Minibinder variants against a plant W2 domain protein

The site on the basic leucine zipper and W2 domain-containing 2-like protein from Mesangiospermae poses a problem of mixed chemistry. Acidic side chains and exposed loop backbone lie beside glycines, leucines and a few basic residues. A binder has to cover the nonpolar surface while compensating every polar group that it takes away from water.

Target sequence: MECNSQECCSYSASNAGLLPLVEYNEKKIFEMKLKEMKSMLTSQIAEEADISEVIVTVKQHVKDAKLPDIEVVRILWDVMMDAVQWSGKNQQQNANAALHQVKTWAKLLNTFCTTGKLELELLYKVQVQCYDDTKLMKLFPEIIKSLYNQDVLAEGTILHWFRKGTNPKGRQSFVKALEPFVKWLEEAEEEE

The starting minibinder, 63 residues long: MSPAERQAVEDLAEFLRLRAAYVVAGDAERRALRQRMWYVFRRQGLSADLHFDYMTPLDEEEQ

Predicted structure:
């Protein structure tokens, strides 16, 4: 918790030395709450729990723990992709496994990506993971297309990232790889 | 009025209706409305960056 002009800033100057301990403790509590959500979600995805039940459970945990929306989106993506079975698969099997996982859990992602800003943060998360993980590097455009087709990423968000995205990891290569899809989006009829 | 002017008036009216709906919508409807608002920008030749910047304060004010 960061001190503000209300309650935290009521501490006297003689207590100023205690602020680092308070901040440390709040950080540890926050990290514990994130770890608890990650553990819970890992179990539910591994059990292949019904997605509607997972959504309800995650919503309750986020509310109870007061988790920031951005962190929730990042955890959802991490746990989803950590559950993909890679061992012993060739390149095409790995691609199919990753895209299948995205399709399976897209509604969960959609539920928590409620603003364009949150969608963009998910896109950055995907970008970074594809840059850092050789199994996913060539799949970036297919993952973005799947997230669009599953109503997780809106057209406007993808176009914004394409033109003004700020994360530099692999950007030149990923923008080039996504260019045919972006051209298709700009020419596509409206879906209504 | 010219056909182009008529289309611009209709697009503005549509955008204002979508904006009003967006402000009061629940989470389930807001993404679709944001997409439809983007389509109005796209028809007017406005960039996705302008749309993204336009929507950002709207999302923050709702909270």
């Amino acid at each position: 918790m960061e001190c503000n002009s209300q309650e935290c800033c009521s501490y006297s100057a003689s207590n100023a030395g205690l602020l680092p301990l308070v901040e440390y403790n709040e950080k540890k509590i926050f990290e514990m709450k994130l770890k608890e959500m990650k553990s819970m979600l890992t179990s539910q995805i591994a059990e292949e729990a019904d997605i509607s039940e997972v959504i309800v459970t995650v919503k309750q945990h986020v509310k109870d723990a007061k988790l920031p929306d951005i962190e929730v989106v990042r955890i959802l993506w991490d746990v989803m992709m950590d559950a993909v079975q890679w061992s012993g698969k060739n390149q095409q099997q790995n691609a199919n496994a990753a895209l299948h996982q995205v399709k399976t859990w897209a509604k969960l992602l959609n539920t928590f990506c409620t603003t364009g800003k949150l969608e963009l943060e998910l896109l950055y998360k995907v970008q970074v993971q594809c840059y850092d993980d050789t199994k996913l590097m060539k799949l970036f455009p297919e993952i973005i297309k799947s997230l669009y087709n599953q109503d997780v990423l809106a057209e406007g968000t993808i176009l914004h990232w394409f033109r003004k995205g700020t994360n530099p990891k692999g950007r030149q290569s990923f923008v080039k790889a996504l260019e045919p899809f972006v051209k298709w989006l700009e020419e596509a009829e409206e879906e209504e | 009025m010219s056909p182009a002017e008529r289309q611009a008036v209709e697009d503005l009216a549509e955008f204002l209706r979508l904006r009003a709906a967006y402000v009061v919508a629940g989470d389930a409807e807001r993404r679709a409305l944001r997409q439809r608002m983007w389509y109005v920008f796209r028809r007017q030749g406005l960039s996705a960056d302008l749309h993204f910047d336009y929507m950002t304060p709207l999302d923050e004010e709702e909270q």

All structures and effects described here come from computational prediction, and none has been confirmed by experiment. Each step makes one or more swaps in the binder and is compared with the parent, the best design up to that point.

1. R34->N, in the binder's second helix, is predicted to weaken binding sharply. The arginine forms a salt bridge with target E119, hydrogen-bonds to the backbone of T114 and rests against T115. With asparagine, the binder cannot be placed reliably on the target. A short, neutral amide probably lacks the reach and charge for these contacts. R34 stays.

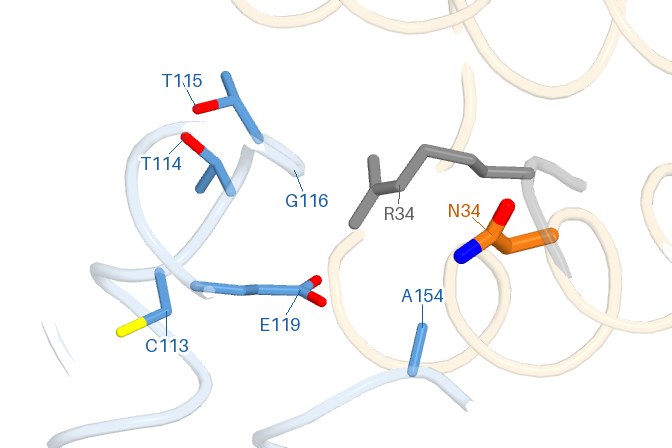
R34->N near target T114, T115 and E119, with the old side chain in gray, the new one in orange and target residues in blue. Here and below, any dashes link polar atoms that lie close in one sampled model; a bond that most other predictions lack is treated as absent in the text.

2. A48->E, in the third helix, greatly diminishes predicted binding and is dropped. The alanine's methyl group lies against target G156 and L159, whereas the variant has no dependable bound arrangement. Glutamate is likely too large and too polar for such a close, nonpolar approach.

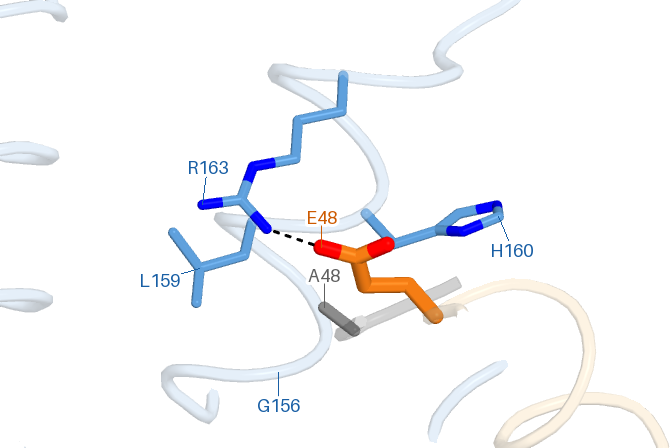
A48->E beside target G156, L159, H160 and R163.

3. With R42->I, in the second helix, binding is predicted to weaken severely. R42 pairs with target E155 and donates hydrogen bonds to the backbone of L185 and A188. Isoleucine's side chain can do neither, which may be why no convincing complex emerges. The parent is unchanged.

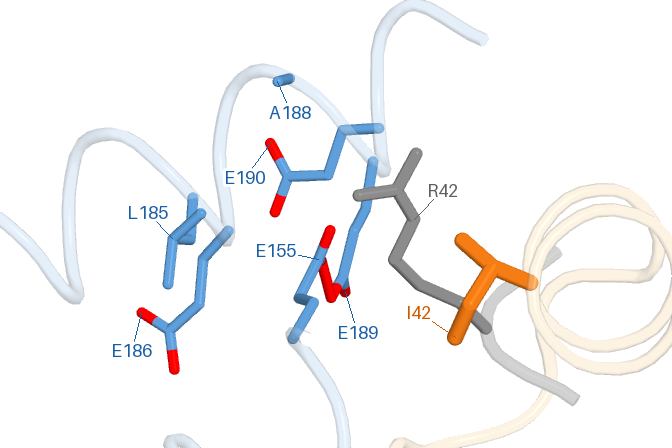
R42->I with target E155, L185, A188 and their neighbours.

4. D49->S, in the third helix, is predicted to boost binding greatly. Aspartate hydrogen-bonds to target H160 and lies against K164; serine keeps the hydrogen bond and gives up the lysine contact. The contacts alone do not explain the gain, though a small, neutral hydroxyl may cost less to remove from water than a carboxylate. This variant becomes the parent.

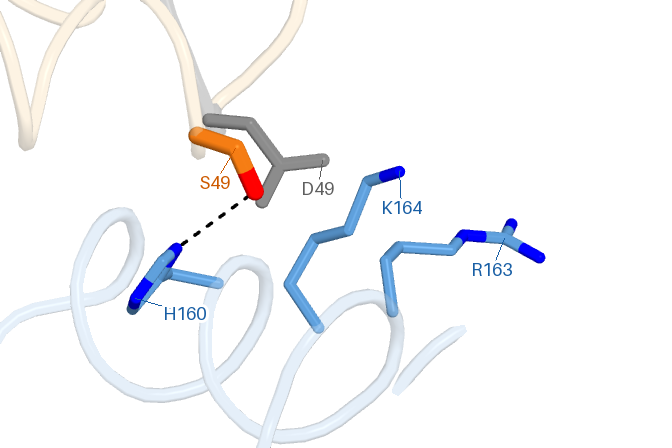
D49->S next to target H160, R163 and K164.

5. Together, R36->Q in the second helix and D59->A in the third are predicted to diminish binding steeply. R36 has no lasting contact with the target, while D59 leans on target T115. The variant's position on the target is uncertain. Loss of the T115 contact or a disturbance within the binder could be responsible, and the two swaps cannot be judged separately. Neither is kept.

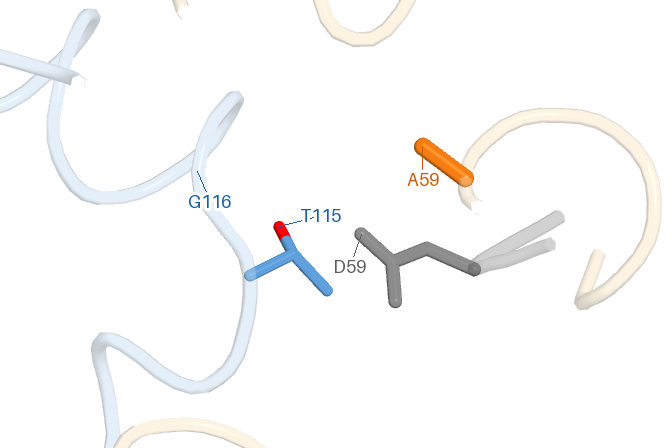
D59->A near target T115 and G116, with the variant overlaid on the parent's pose.

6. R42->H brings a large predicted weakening of binding, so arginine remains. As with isoleucine, the variant finds no well-defined placement. Histidine can donate a hydrogen bond, but it is shorter and mostly uncharged. Polarity alone therefore seems insufficient to link target E155 with the backbone near the target's C-terminus.

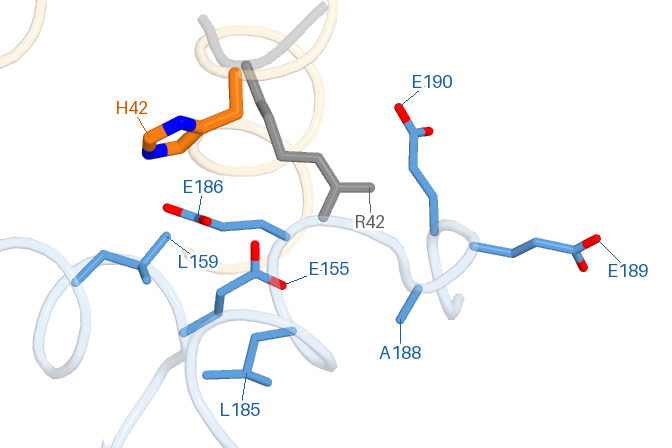
R42->H superimposed on the parent's pose, among target E155, L185, E186 and A188.

7. R31->K, in the second helix, is predicted to strengthen binding. Both side chains form a salt bridge with target E119 and hydrogen bonds to the backbone of C113, D151 and V152. Lysine loses the arginine's packing against D151 and V152 but adds a hydrogen bond to target N110. Its compact ammonium group may fit this cluster of oxygen atoms better than a broad guanidinium does. K31 is carried forward.

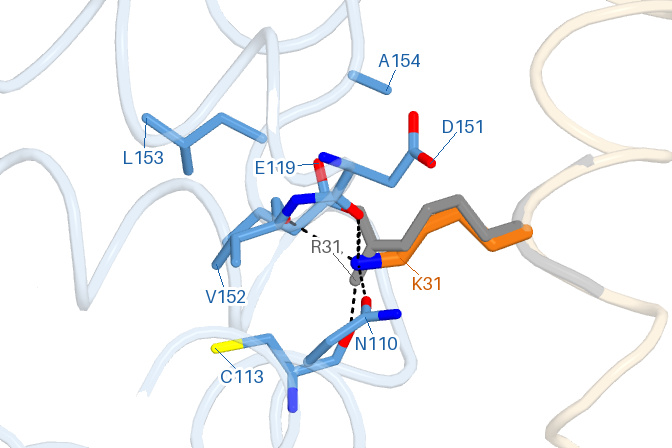
R31->K among target N110, C113, E119, D151 and V152.

8. Combining M37->I in the second helix with E62->L in the third boosts predicted binding. Neither position touches the target consistently, before or after, and binder K31 loses its hydrogen bond to the backbone of target D151. The contacts thus offer no explanation. An effect on the binder's own fold or net charge is possible, with neither swap singled out. Both enter the parent.

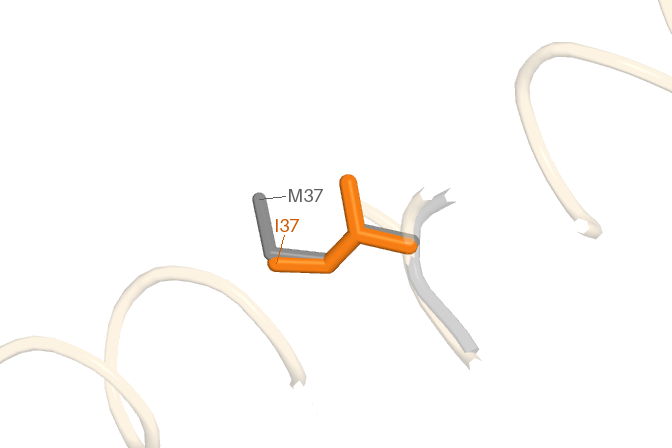
M37->I, with no target residue near enough to be shown.

9. P57->E, in the third helix, leaves predicted binding about the same. Neither proline nor glutamate engages the target steadily, which may explain why so different a side chain is tolerated. The parent keeps P57.

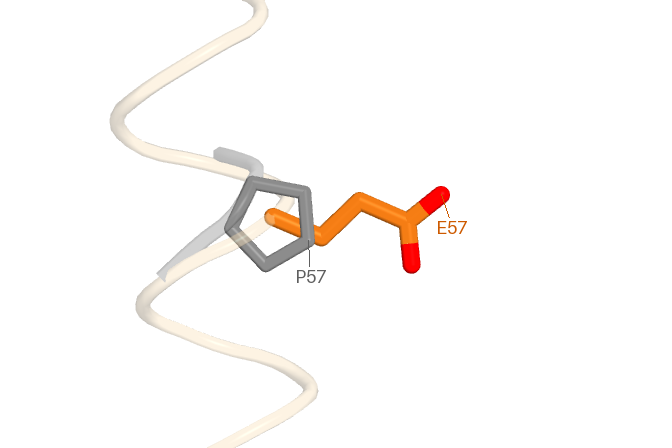
P57->E, with no target residue within drawing distance.

10. R34->H is predicted to diminish binding greatly and is not retained. Arginine's contacts with target T114, T115 and E119 give way to a faint brush with G116. Farther along the interface, binder Y39 also loses its contact with target E190. Taken with the asparagine variant, this suggests that position 34 needs a long, positively charged side chain.

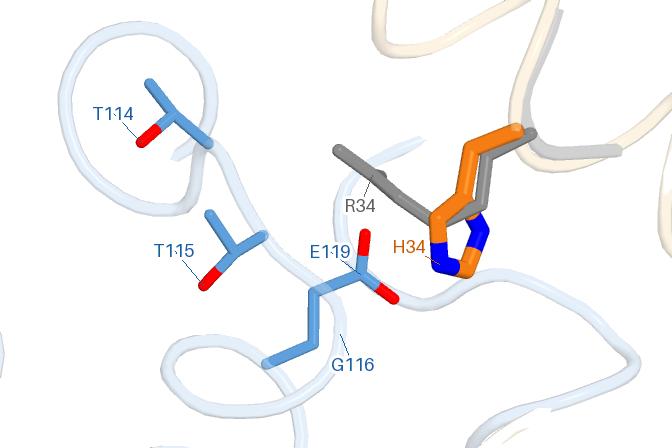
R34->H alongside target T114, T115, G116 and E119.

11. After Y39->R, in the second helix, predicted binding is essentially unchanged. The tyrosine's hydrogen bond to target E155 becomes a salt bridge, and both side chains lie against target E190. Binder W38 and R42 already engage E155, so another charged partner may add little. Y39 stays.

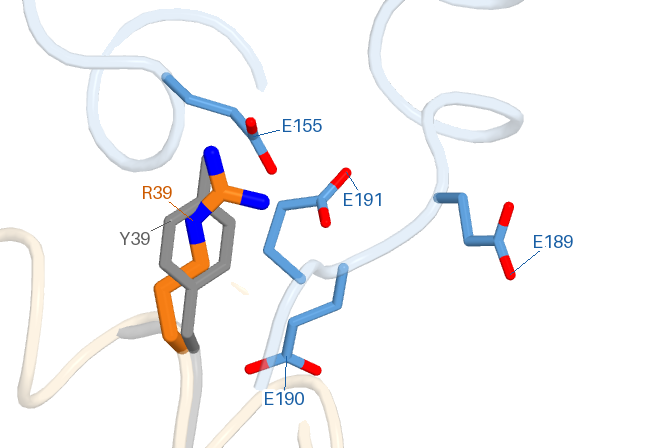
Y39->R near target E155, E189, E190 and E191.

12. The neighbouring swaps A48->S and S49->N are predicted to weaken binding substantially. Alanine fits against target G156, L159 and H160, but serine retains only L159. Asparagine keeps the hydrogen bond to target H160 and reaches K164, much as aspartate does. Binder K31 regains its bond to the backbone of target D151, which evidently does not compensate. Poorer packing at 48, extra bulk at 49 or both could account for the loss, and the pair is discarded.

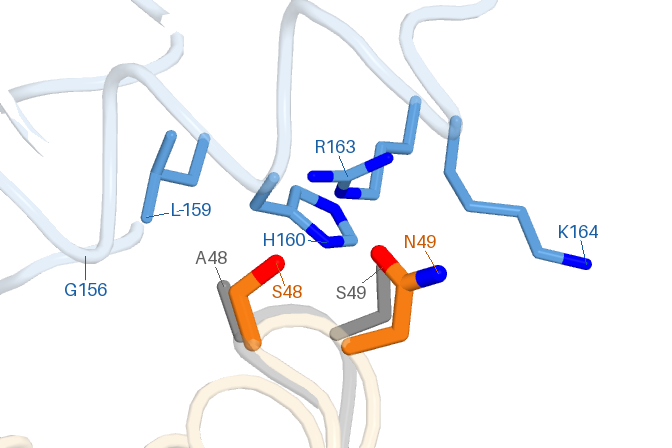
A48->S and S49->N with target G156, L159, H160 and K164.

13. S49->T makes no appreciable difference to predicted binding. Threonine preserves the hydrogen bond to target H160 and adds packing against H160 and K164. Touching K164 thus appears harmless in itself, and what the two favored residues here share is a small, neutral side chain with a hydroxyl. The parent retains serine.

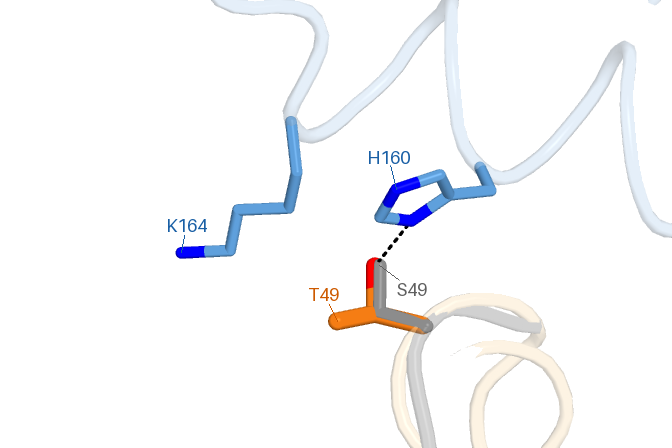
S49->T beside target H160 and K164.

14. With Y39->F, predicted binding holds roughly steady. Phenylalanine only grazes target E155, losing both the tyrosine's hydrogen bond to it and the packing against target E190. Since arginine also serves about as well, these contacts probably contribute little. The swap is not carried forward.

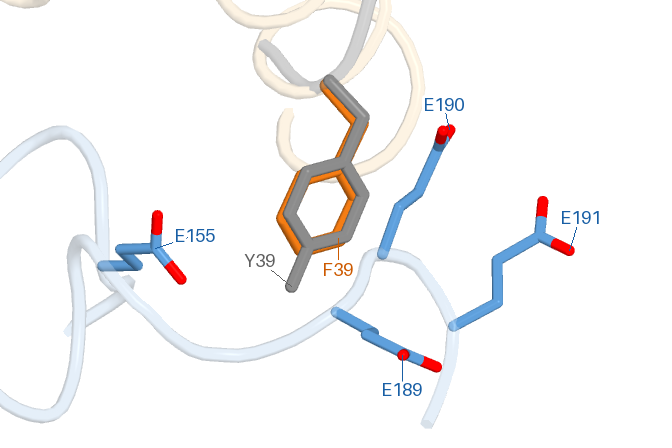
Y39->F in the vicinity of target E155 and E190.

15. E60->D, in the third helix, is predicted to leave binding much as it is. Glutamate forms a salt bridge with target K117, which the shorter aspartate scarcely reaches. The pairing may be worth little because water competes for both charges. E60 remains.

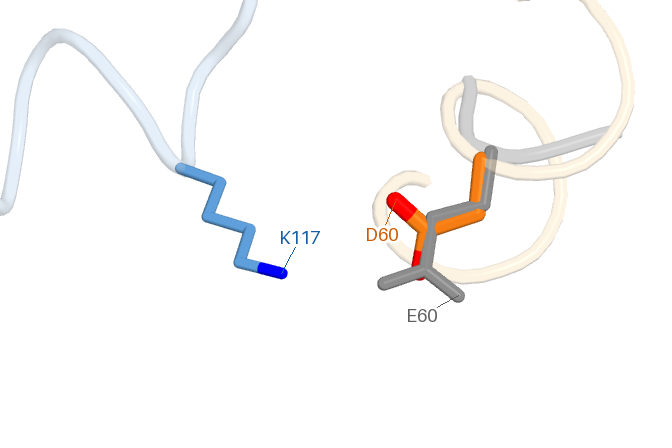
E60->D with target K117.

The best design overall is the parent established in step 8. It carries R31->K, M37->I, D49->S and E62->L, and is predicted to bind far more strongly than the starting design, with a confidently modelled interface.

Final sequence: MSPAERQAVEDLAEFLRLRAAYVVAGDAERKALRQRIWYVFRRQGLSASLHFDYMTPLDEELQ

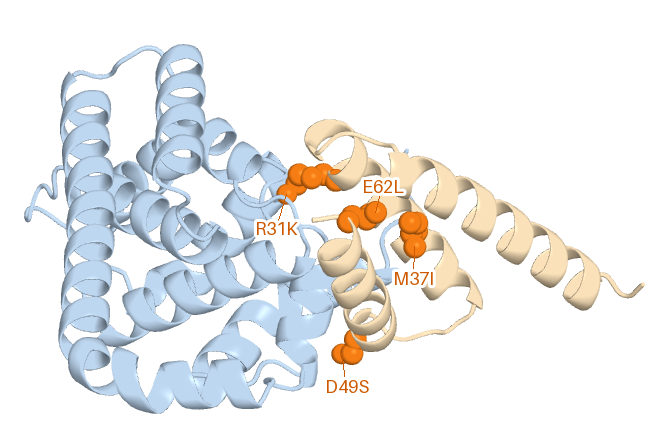
The whole final complex, with the target in pale blue, the binder in pale orange and the side chains that differ from the start as orange spheres.

Against this target, the predictions favor long, positively charged side chains on the binder's second helix that meet a glutamate and the target backbone at once. Binder R34 joins target E119 to the T114 backbone, and binder R42 joins target E155 to the backbone around A188. At position 31, lysine is preferred to arginine, reaching target N110 as well as E119 and nearby backbone.

On the third helix, the predictions favor small residues: alanine at 48 against target G156 and L159, and serine or threonine at 49 to hydrogen-bond with target H160. Binder W38 covers target E155, G156 and L159, and binder F52 covers target G116, K117, L120 and H160, although no swap tests either aromatic residue. I37 and L62 are favored as a pair, without steady contacts of their own. Positions 39, 57 and 60 tolerate the swaps tried, so gaining or losing a salt bridge does not always matter.

The predictions argue against shorter, uncharged residues at 34 and 42 and against acidic ones at 48 and 49. They also disfavor A48->S combined with S49->N, and R36->Q combined with D59->A.